The target was a bacterial protein containing a GIY-YIG domain. Its sequence, which may cover only one domain, was: MHQTFIENLKDQTNNFFSLHWNKDLLGDAPQWSEIHTDFNKSIPNYDKQGVYAFIKGEEVIYIGVGTSRGSGRYKGNGLSARVMKYCRYIEKDTYGPVDERLKEAGAIMTIGFELEHSYIANSLEIYLISKLNPQYNFIKVGM

The binding site combined loops with helix and strand surfaces and was rich in arginine, tyrosine and serine. The starting design was a 63-residue minibinder: MDYFIEIGKVLLEKYGKKYIEAEWEDDDDFSMMAKDKDGNELYYPQDELEKILDEYEEKQKKQ

Predicted structure:
């Protein structure tokens, strides 16, 4: 048993694409970014629509989606528009997490889609939450 | 560069190190609210934010 939670994230994403992504019509499917830890710099896929994962060590603890269409300079920037809600300028020139879950994680990974495929990102988020059941996506209904 | 990081940086430089970001989620609009060092609320609709960025970029090119 040597598969990490990050490897499982990637495997489930590939399973989703095998079921729902027509390469001949849509081109090559996007891939998950490397782990990003420096929040003073742009997150991977900042200018795209997509799914993000909060990473704690090797664990995926939260999955979300950013598909705001936007306008002007941030048109298509759904991922950065969503992730900025978890971050603030904390002190001096330090931009970083203020959301407790992202602070616990310390890292993020993203997978980006072009604006015309943003609906696929929403479906991928739902799929991945159901398959991976990240601890902070759990909604208790009657326990 | 991420638009939201850039605009936050410019606002901090213009108003020191004190602002409070407020955001309205809307596919048509984005805006921010900041506080200055005296606690006065400053509101920035998207078109003002974009002008602020444009002016900042012009100043950087002249340096």
């Amino acid at each position: 048993m040597h598969q990490t939670f990050i490897e499982n994230l990637k495997d489930q994403t590939n399973n989703f694409f095998s079921l729902h992504w027509n390469k001949d019509l849509l081109g090559d499917a996007p891939q998950w970014s490397e782990i990003h830890t420096d929040f003073n710099k742009s997150i991977p896929n900042y200018d795209k629509q997509g799914v993000y994962a909060f990473i704690k060590g090797e664990e995926v603890i939260y999955i979300g989606v950013g598909t705001s269409r936007g306008s002007g300079r941030y048109k298509g920037n759904g991922l950065s528009a969503r992730v900025m809600k978890y971050c603030r300028y904390i002190e001096k020139d330090t931009y970083g997490p203020v959301d407790e879950r992202l602070k616990e994680a310390g890292a993020i990974m993203t997978i980006g889609f072009e604006l015309e495929h943003s609906y696929i990102a929403n479906s991928l988020e739902i799929y991945l939450i159901s398959k991976l059941n990240p601890q902070y996506n759990f909604i208790k209904v009657g326990m | 560069m991420d638009y939201f990081i850039e605009i936050g940086k410019v606002l901090l430089e213009k108003y020191g190190k004190k602002y409070i970001e407020a955001e309205w989620e809307d596919d048509d609009d984005f805006s921010m609210m900041a506080k200055d060092k005296d606690g006065n609320e400053l509101y920035y609709p998207q078109d003002e934010l974009e002008k602020i960025l444009d002016e900042y970029e012009e100043k950087q090119k002249k340096q």

Its first helix lay against target Tyr74, Met84, Tyr89 and Tyr95, while acidic residues in its second strand and second helix paired with target Arg69 and Arg73, respectively. All structures and binding changes were predicted by computer, not measured experimentally. Each mutant was made from, and compared with, the best design so far, termed the working design.

## Mutant 1: Leu12His

Leu12His was predicted to impair binding and was discarded. Leu12, in the first helix, had rested against target Tyr89. The mutant could not be placed reliably on the target, but the more polar histidine was probably a poorer partner for that ring.

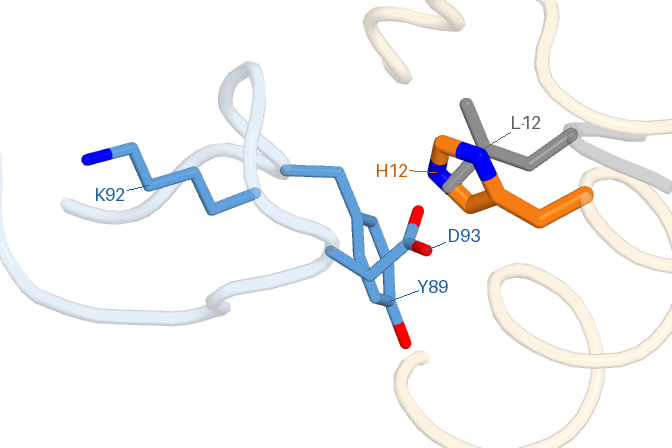
Leu12His near target Tyr89 and Lys92, with the old side chain in gray, the new one in orange and target residues in blue. Each close-up shows one of several predicted models, with close polar atoms joined by dashes; the text follows the consensus of the predictions, so the two can differ.

## Mutant 2: Met1Ile/Ile5Met/Leu53Asp

With Met1Ile/Ile5Met/Leu53Asp, the modelled interface deteriorated. Met1 had only grazed the target, whereas Ile5 had contacted target Tyr89 and Tyr95, and Leu53, in the second helix, had lain against target Arg73. No dependable binding geometry emerged, and no single mutation could be blamed.

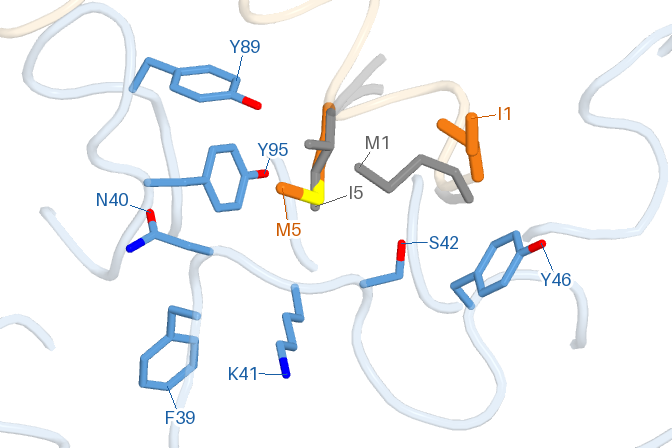
Ile5Met and Met1Ile near target Ser42, Tyr46, Tyr89 and Tyr95.

## Mutant 3: Tyr3Phe

Tyr3Phe was predicted to be neutral and was not retained. Either ring, at the start of the first helix, sat against target Arg73 and Tyr74, suggesting that the hydroxyl was dispensable. A new contact between binder Trp24 and target Tyr74 brought no evident advantage.

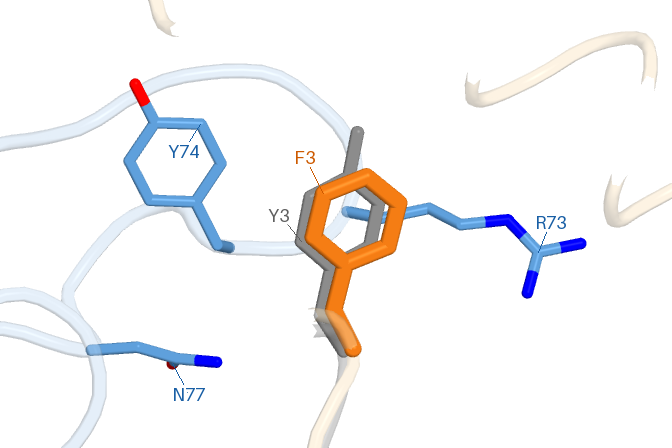
Tyr3Phe beside target Arg73, Tyr74 and Asn77.

## Mutant 4: Asp2Leu/Glu25Asp/Gln46Asn

Asp2Leu/Glu25Asp/Gln46Asn was predicted to be strongly deleterious, leaving the binder's placement uncertain. Asp2, in the N-terminal loop, had contacted target Ser42 and Tyr46, and Gln46, in the second helix, had hydrogen-bonded to target Ser71. Glu25 had made no persistent contact. Removing the Asp2 carboxylate or shortening the reach of Gln46 could each have been responsible.

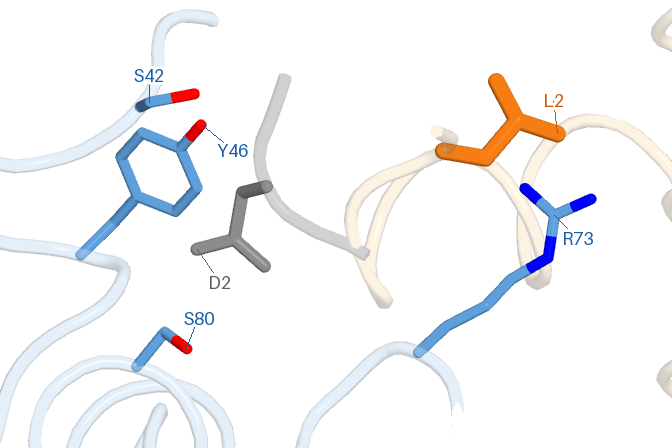
Asp2Leu, superimposed on the earlier pose, near target Ser42, Tyr46 and Ser80.

## Mutant 5: Asp26Phe/Asp28Ala/Asp29Tyr

Asp26Phe/Asp28Ala/Asp29Tyr was expected to hurt binding and gave no reliable complex. In the second strand, Asp28 had formed a salt bridge with target Arg69, and the Asp29 backbone had hydrogen-bonded to target Tyr74. Loop residue Asp26 had lacked a stable partner. Stripping negative charge from beside an arginine-bearing loop was a plausible cause.

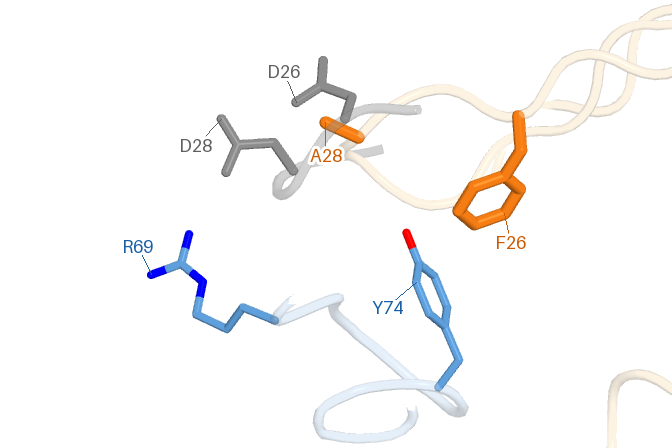
Asp26Phe and Asp28Ala, superimposed on the earlier pose, near target Arg69 and Tyr74.

## Mutant 6: Lys17Phe

Lys17Phe left predicted binding essentially unchanged and was not kept. The loop lysine had touched target Lys92, whereas phenylalanine found no lasting partner. Elsewhere, binder Gln46 gained a hydrogen bond to target Tyr74. The contact between like-charged lysines had probably contributed little.

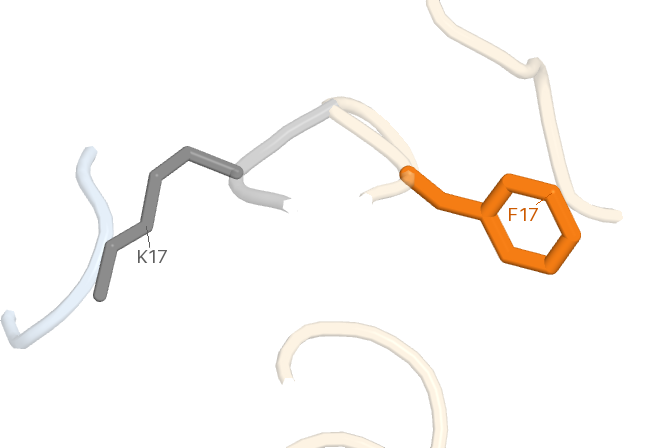
Lys17Phe, with the earlier binder superimposed on the new pose and no target residue close enough to draw.

## Mutant 7: Glu50Gln

Glu50Gln was predicted to impair binding. From the second helix, Glu50 had lain against target Arg73 and hydrogen-bonded to its backbone. The mutant's pose was unresolved, but because glutamine preserves size while removing charge, the result suggested a preference for an acid here.

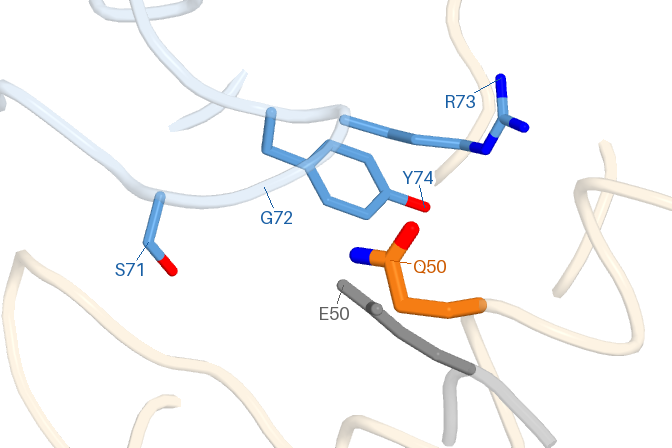
Glu50Gln near target Ser71, Arg73 and Tyr74.

## Mutant 8: Ile5Leu/Lys18Gln/Glu50Asp

With Ile5Leu/Lys18Gln/Glu50Asp, the modelled interface improved, and this mutant became the working design. Leu5 kept the contact with target Tyr95 and added target Lys41. In the first strand, Gln18 hydrogen-bonded to the target Tyr89 backbone, where Lys18 had made no stable contact. Asp50 exchanged the hydrogen bond to the target Arg73 backbone for a salt bridge with that residue and a hydrogen bond to target Tyr74.

These gains apparently outweighed the losses, which included hydrogen bonds from the binder backbone at positions 5 and 9 to target Tyr89. The individual contributions could not be separated.

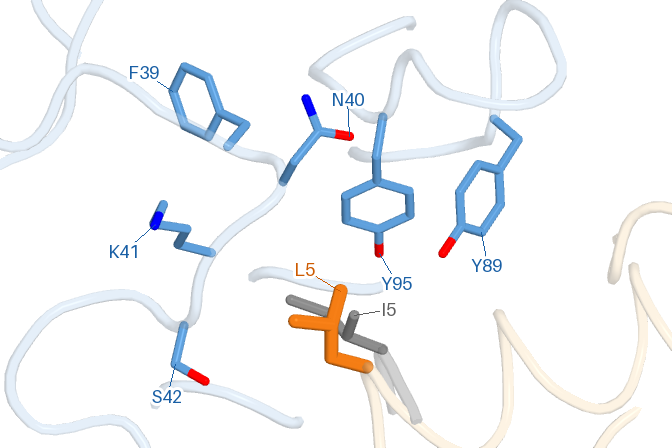
Ile5Leu near target Lys41, Tyr89 and Tyr95.

## Mutant 9: Tyr3His/Tyr19Phe/Trp24Phe

Tyr3His/Tyr19Phe/Trp24Phe was predicted to be deleterious. His3 preserved the contacts with target Arg73 and Tyr74 and added a hydrogen bond to the arginine's backbone. In the first strand, however, Tyr19 had rested on target Met84 and Arg88, whereas Phe19 only brushed the surface. Position 24 shifted from target Ser68 and Ala81 to Met84. Looser packing along this strand may have explained the decline.

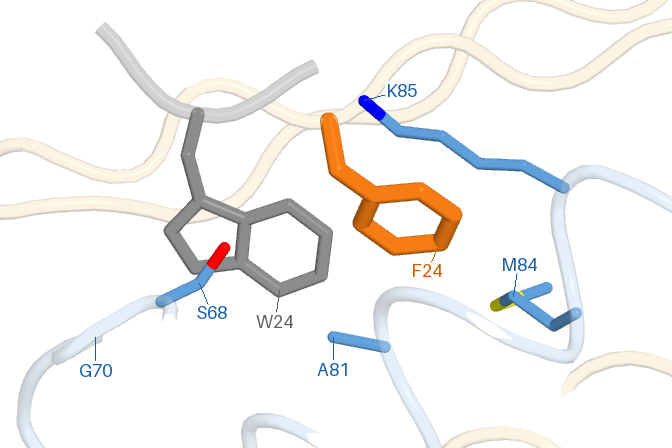
Trp24Phe near target Ser68, Ala81 and Met84.

## Mutant 10: Phe4Tyr

Phe4Tyr was predicted to improve binding greatly and was carried forward. This first-helix ring remained among target Tyr74, Ser80, Ala81 and Met84 and now also reached target Asn77. The hydroxyl probably suited the polar edge of this patch, although no hydrogen bond from it was seen. Elsewhere, binder Asp2 gained a hydrogen bond to target Ser80, as did binder Lys9 to the target Asn40 backbone.

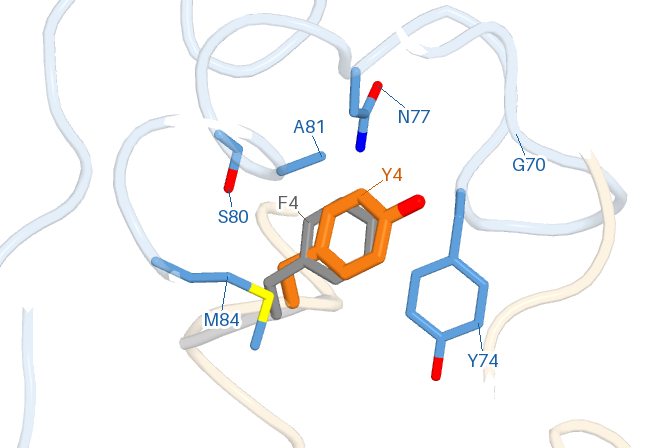
Phe4Tyr among target Tyr74, Asn77, Ser80, Ala81 and Met84.

## Mutant 11: Asp2Leu

Asp2Leu alone was expected to hurt binding severely and yielded no trustworthy pose. Asp2 had hydrogen-bonded to target Ser42 and Ser80, which a leucine side chain cannot do. The carboxylate therefore appeared to anchor the binder's N-terminus.

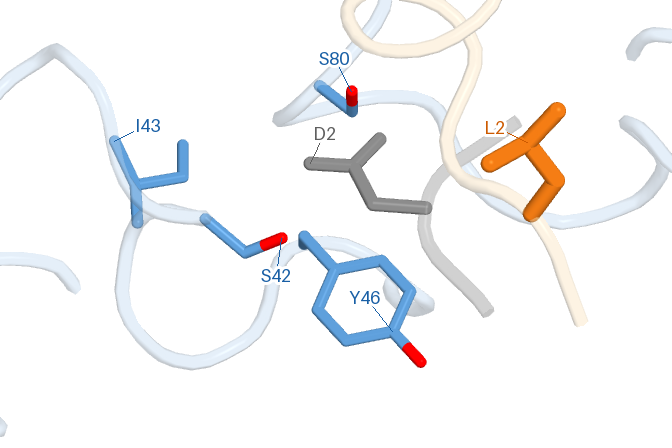
Asp2Leu, overlaid on the earlier pose, beside target Ser42, Tyr46 and Ser80.

## Mutant 12: Gly8Val

Gly8Val was predicted to be beneficial and entered the working design. Gly8, in the first helix, had scarcely reached target Tyr89, whereas valine packed against both that ring and target Tyr95. The added nonpolar bulk probably filled a gap, and no contacts changed elsewhere.

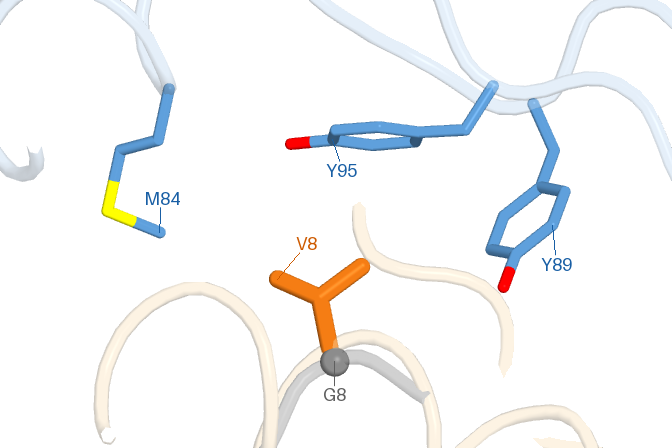
Gly8Val near target Met84, Tyr89 and Tyr95.

## Mutant 13: Trp24Phe

With Trp24Phe alone, the modelled interface deteriorated sharply. Tryptophan had spanned target Ala81, Met84 and Lys85, whereas phenylalanine touched target Ser68 and Ala81. Binder Asp29 and Gln46 also lost hydrogen bonds to target Ser71. The smaller ring seemed unable to cover the target helix as the indole had.

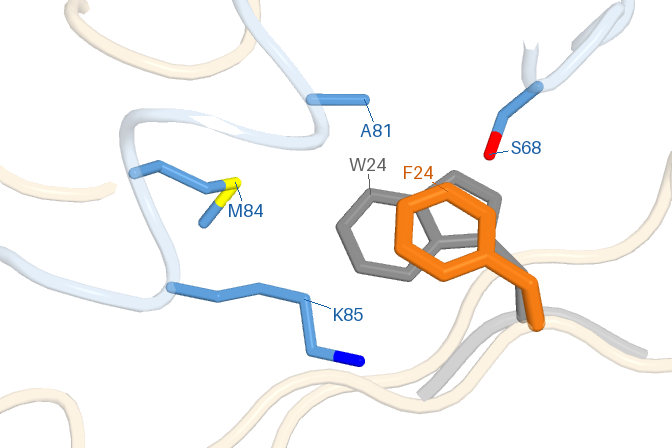
Trp24Phe beside target Ser68, Ala81, Met84 and Lys85.

## Mutant 14: Tyr4Gln

Tyr4Gln was predicted to impair binding greatly. Glutamine hydrogen-bonded to target Asn77 and still touched target Tyr74 and Met84, but lost target Ser80 and Ala81. Binder Trp24 also slipped off target Met84 and Lys85. Polarity alone apparently could not replace the broad packing surface of a ring.

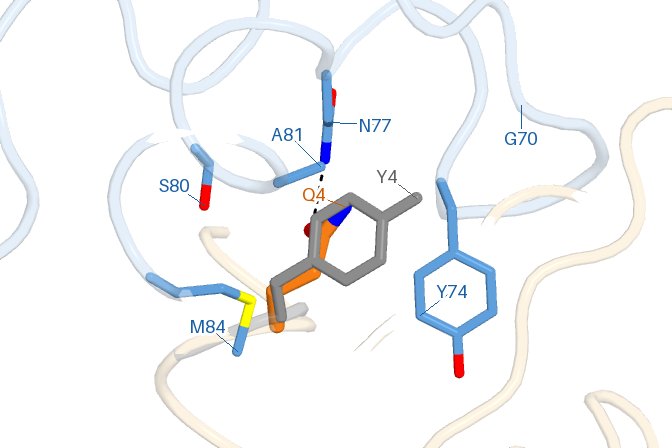
Tyr4Gln among target Tyr74, Asn77, Ser80, Ala81 and Met84.

## Mutant 15: Met1Gln/Asp27Leu/Asp28Ala

Met1Gln/Asp27Leu/Asp28Ala was predicted to be highly deleterious, with no well-defined complex. The Met1 backbone had hydrogen-bonded to target Tyr46. Loop residue Asp27 had hydrogen-bonded to the backbone of target Arg69 and Gly70, and Asp28 had engaged target Arg69 and Ser71. As in mutant 5, loss of acidic side chains was a likely cause, although neither was tested alone.

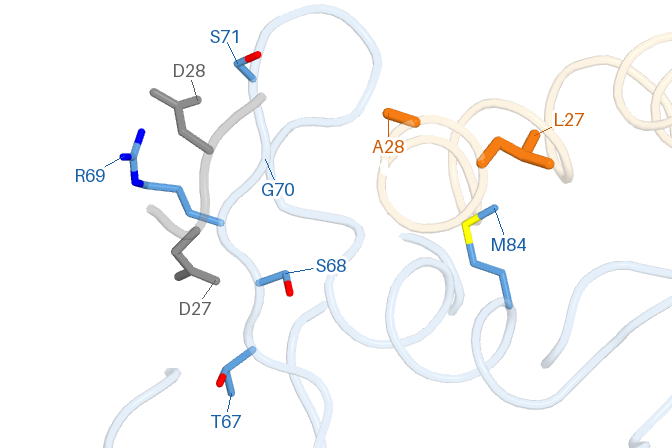
Asp27Leu and Asp28Ala, overlaid on the earlier pose, near target Ser68, Arg69, Gly70 and Ser71.

## Mutant 16: Glu57Tyr

Glu57Tyr was expected neither to help nor to hurt and was not adopted. Glu57, in the second helix, had originally formed a salt bridge with target Arg73 but only skimmed it in the working design. Tyrosine made no persistent contact, consistent with a position that had become peripheral.

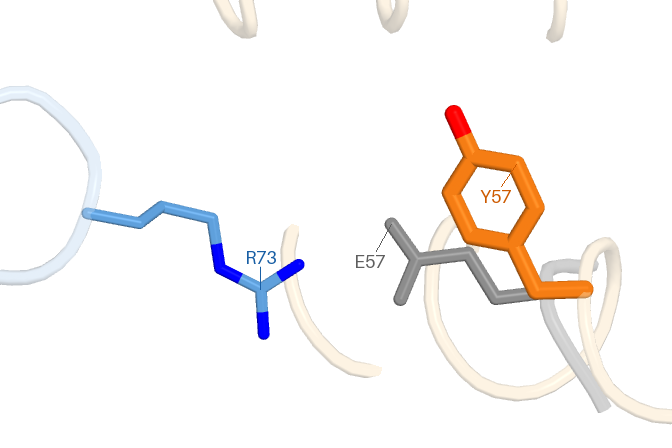
Glu57Tyr near target Arg73.

## Mutant 17: Asp2Pro

Asp2Pro was predicted to impair binding severely, and the binder could not be positioned with confidence. Like leucine, proline lacks a side chain able to hydrogen-bond to target Ser42 and Ser80. The similar outcomes pointed to loss of the carboxylate as the shared cause.

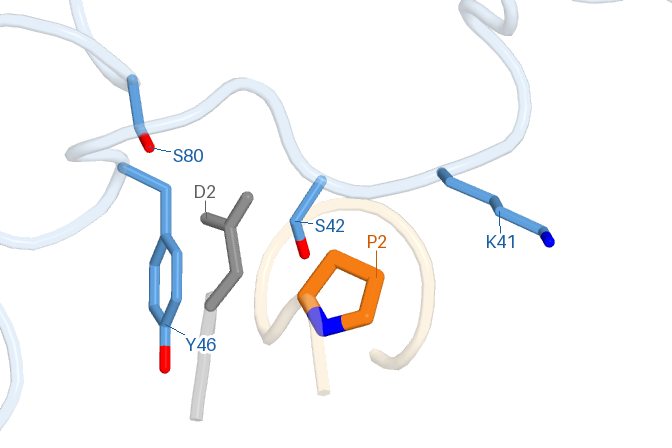
Asp2Pro near target Ser42, Tyr46 and Ser80.

## Final design and target preferences

The best design was mutant 12, which carried Phe4Tyr/Ile5Leu/Gly8Val/Lys18Gln/Glu50Asp. Its interface was modelled with confidence, and it was predicted to bind far better than the starting design.

Final sequence: MDYYLEIVKVLLEKYGKQYIEAEWEDDDDFSMMAKDKDGNELYYPQDELDKILDEYEEKQKKQ

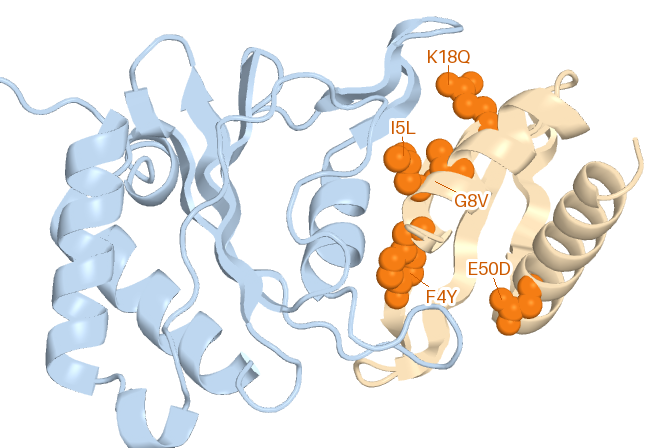
The final complex, with the target in pale blue, the binder in pale orange and side chains that differ from the start as orange spheres.

The predictions favored an aromatic center, with binder Tyr4 reaching from target Tyr74 and Asn77 to Met84, and binder Trp24 covering target Ala81, Met84 and Lys85. Alongside it, they favored aliphatic side chains at binder positions 5, 8 and 12, against the patch formed by target Tyr89 and Tyr95.

Around this center, the predictions favored acids: binder Asp2 for target Ser42 and Ser80, a carboxylate at binder position 50 for target Arg73, and probably binder Asp27 and Asp28 for the target Arg69 loop. Binder Tyr19 and Gln46 supplied further hydrogen bonds but were never mutated alone. Binder positions 17 and 57 tolerated aromatic replacements, and position 3 did not need its hydroxyl. The changes to avoid, according to the predictions, were removing the anchoring acids, replacing the ring at position 4, shrinking the one at position 24 and making position 12 more polar.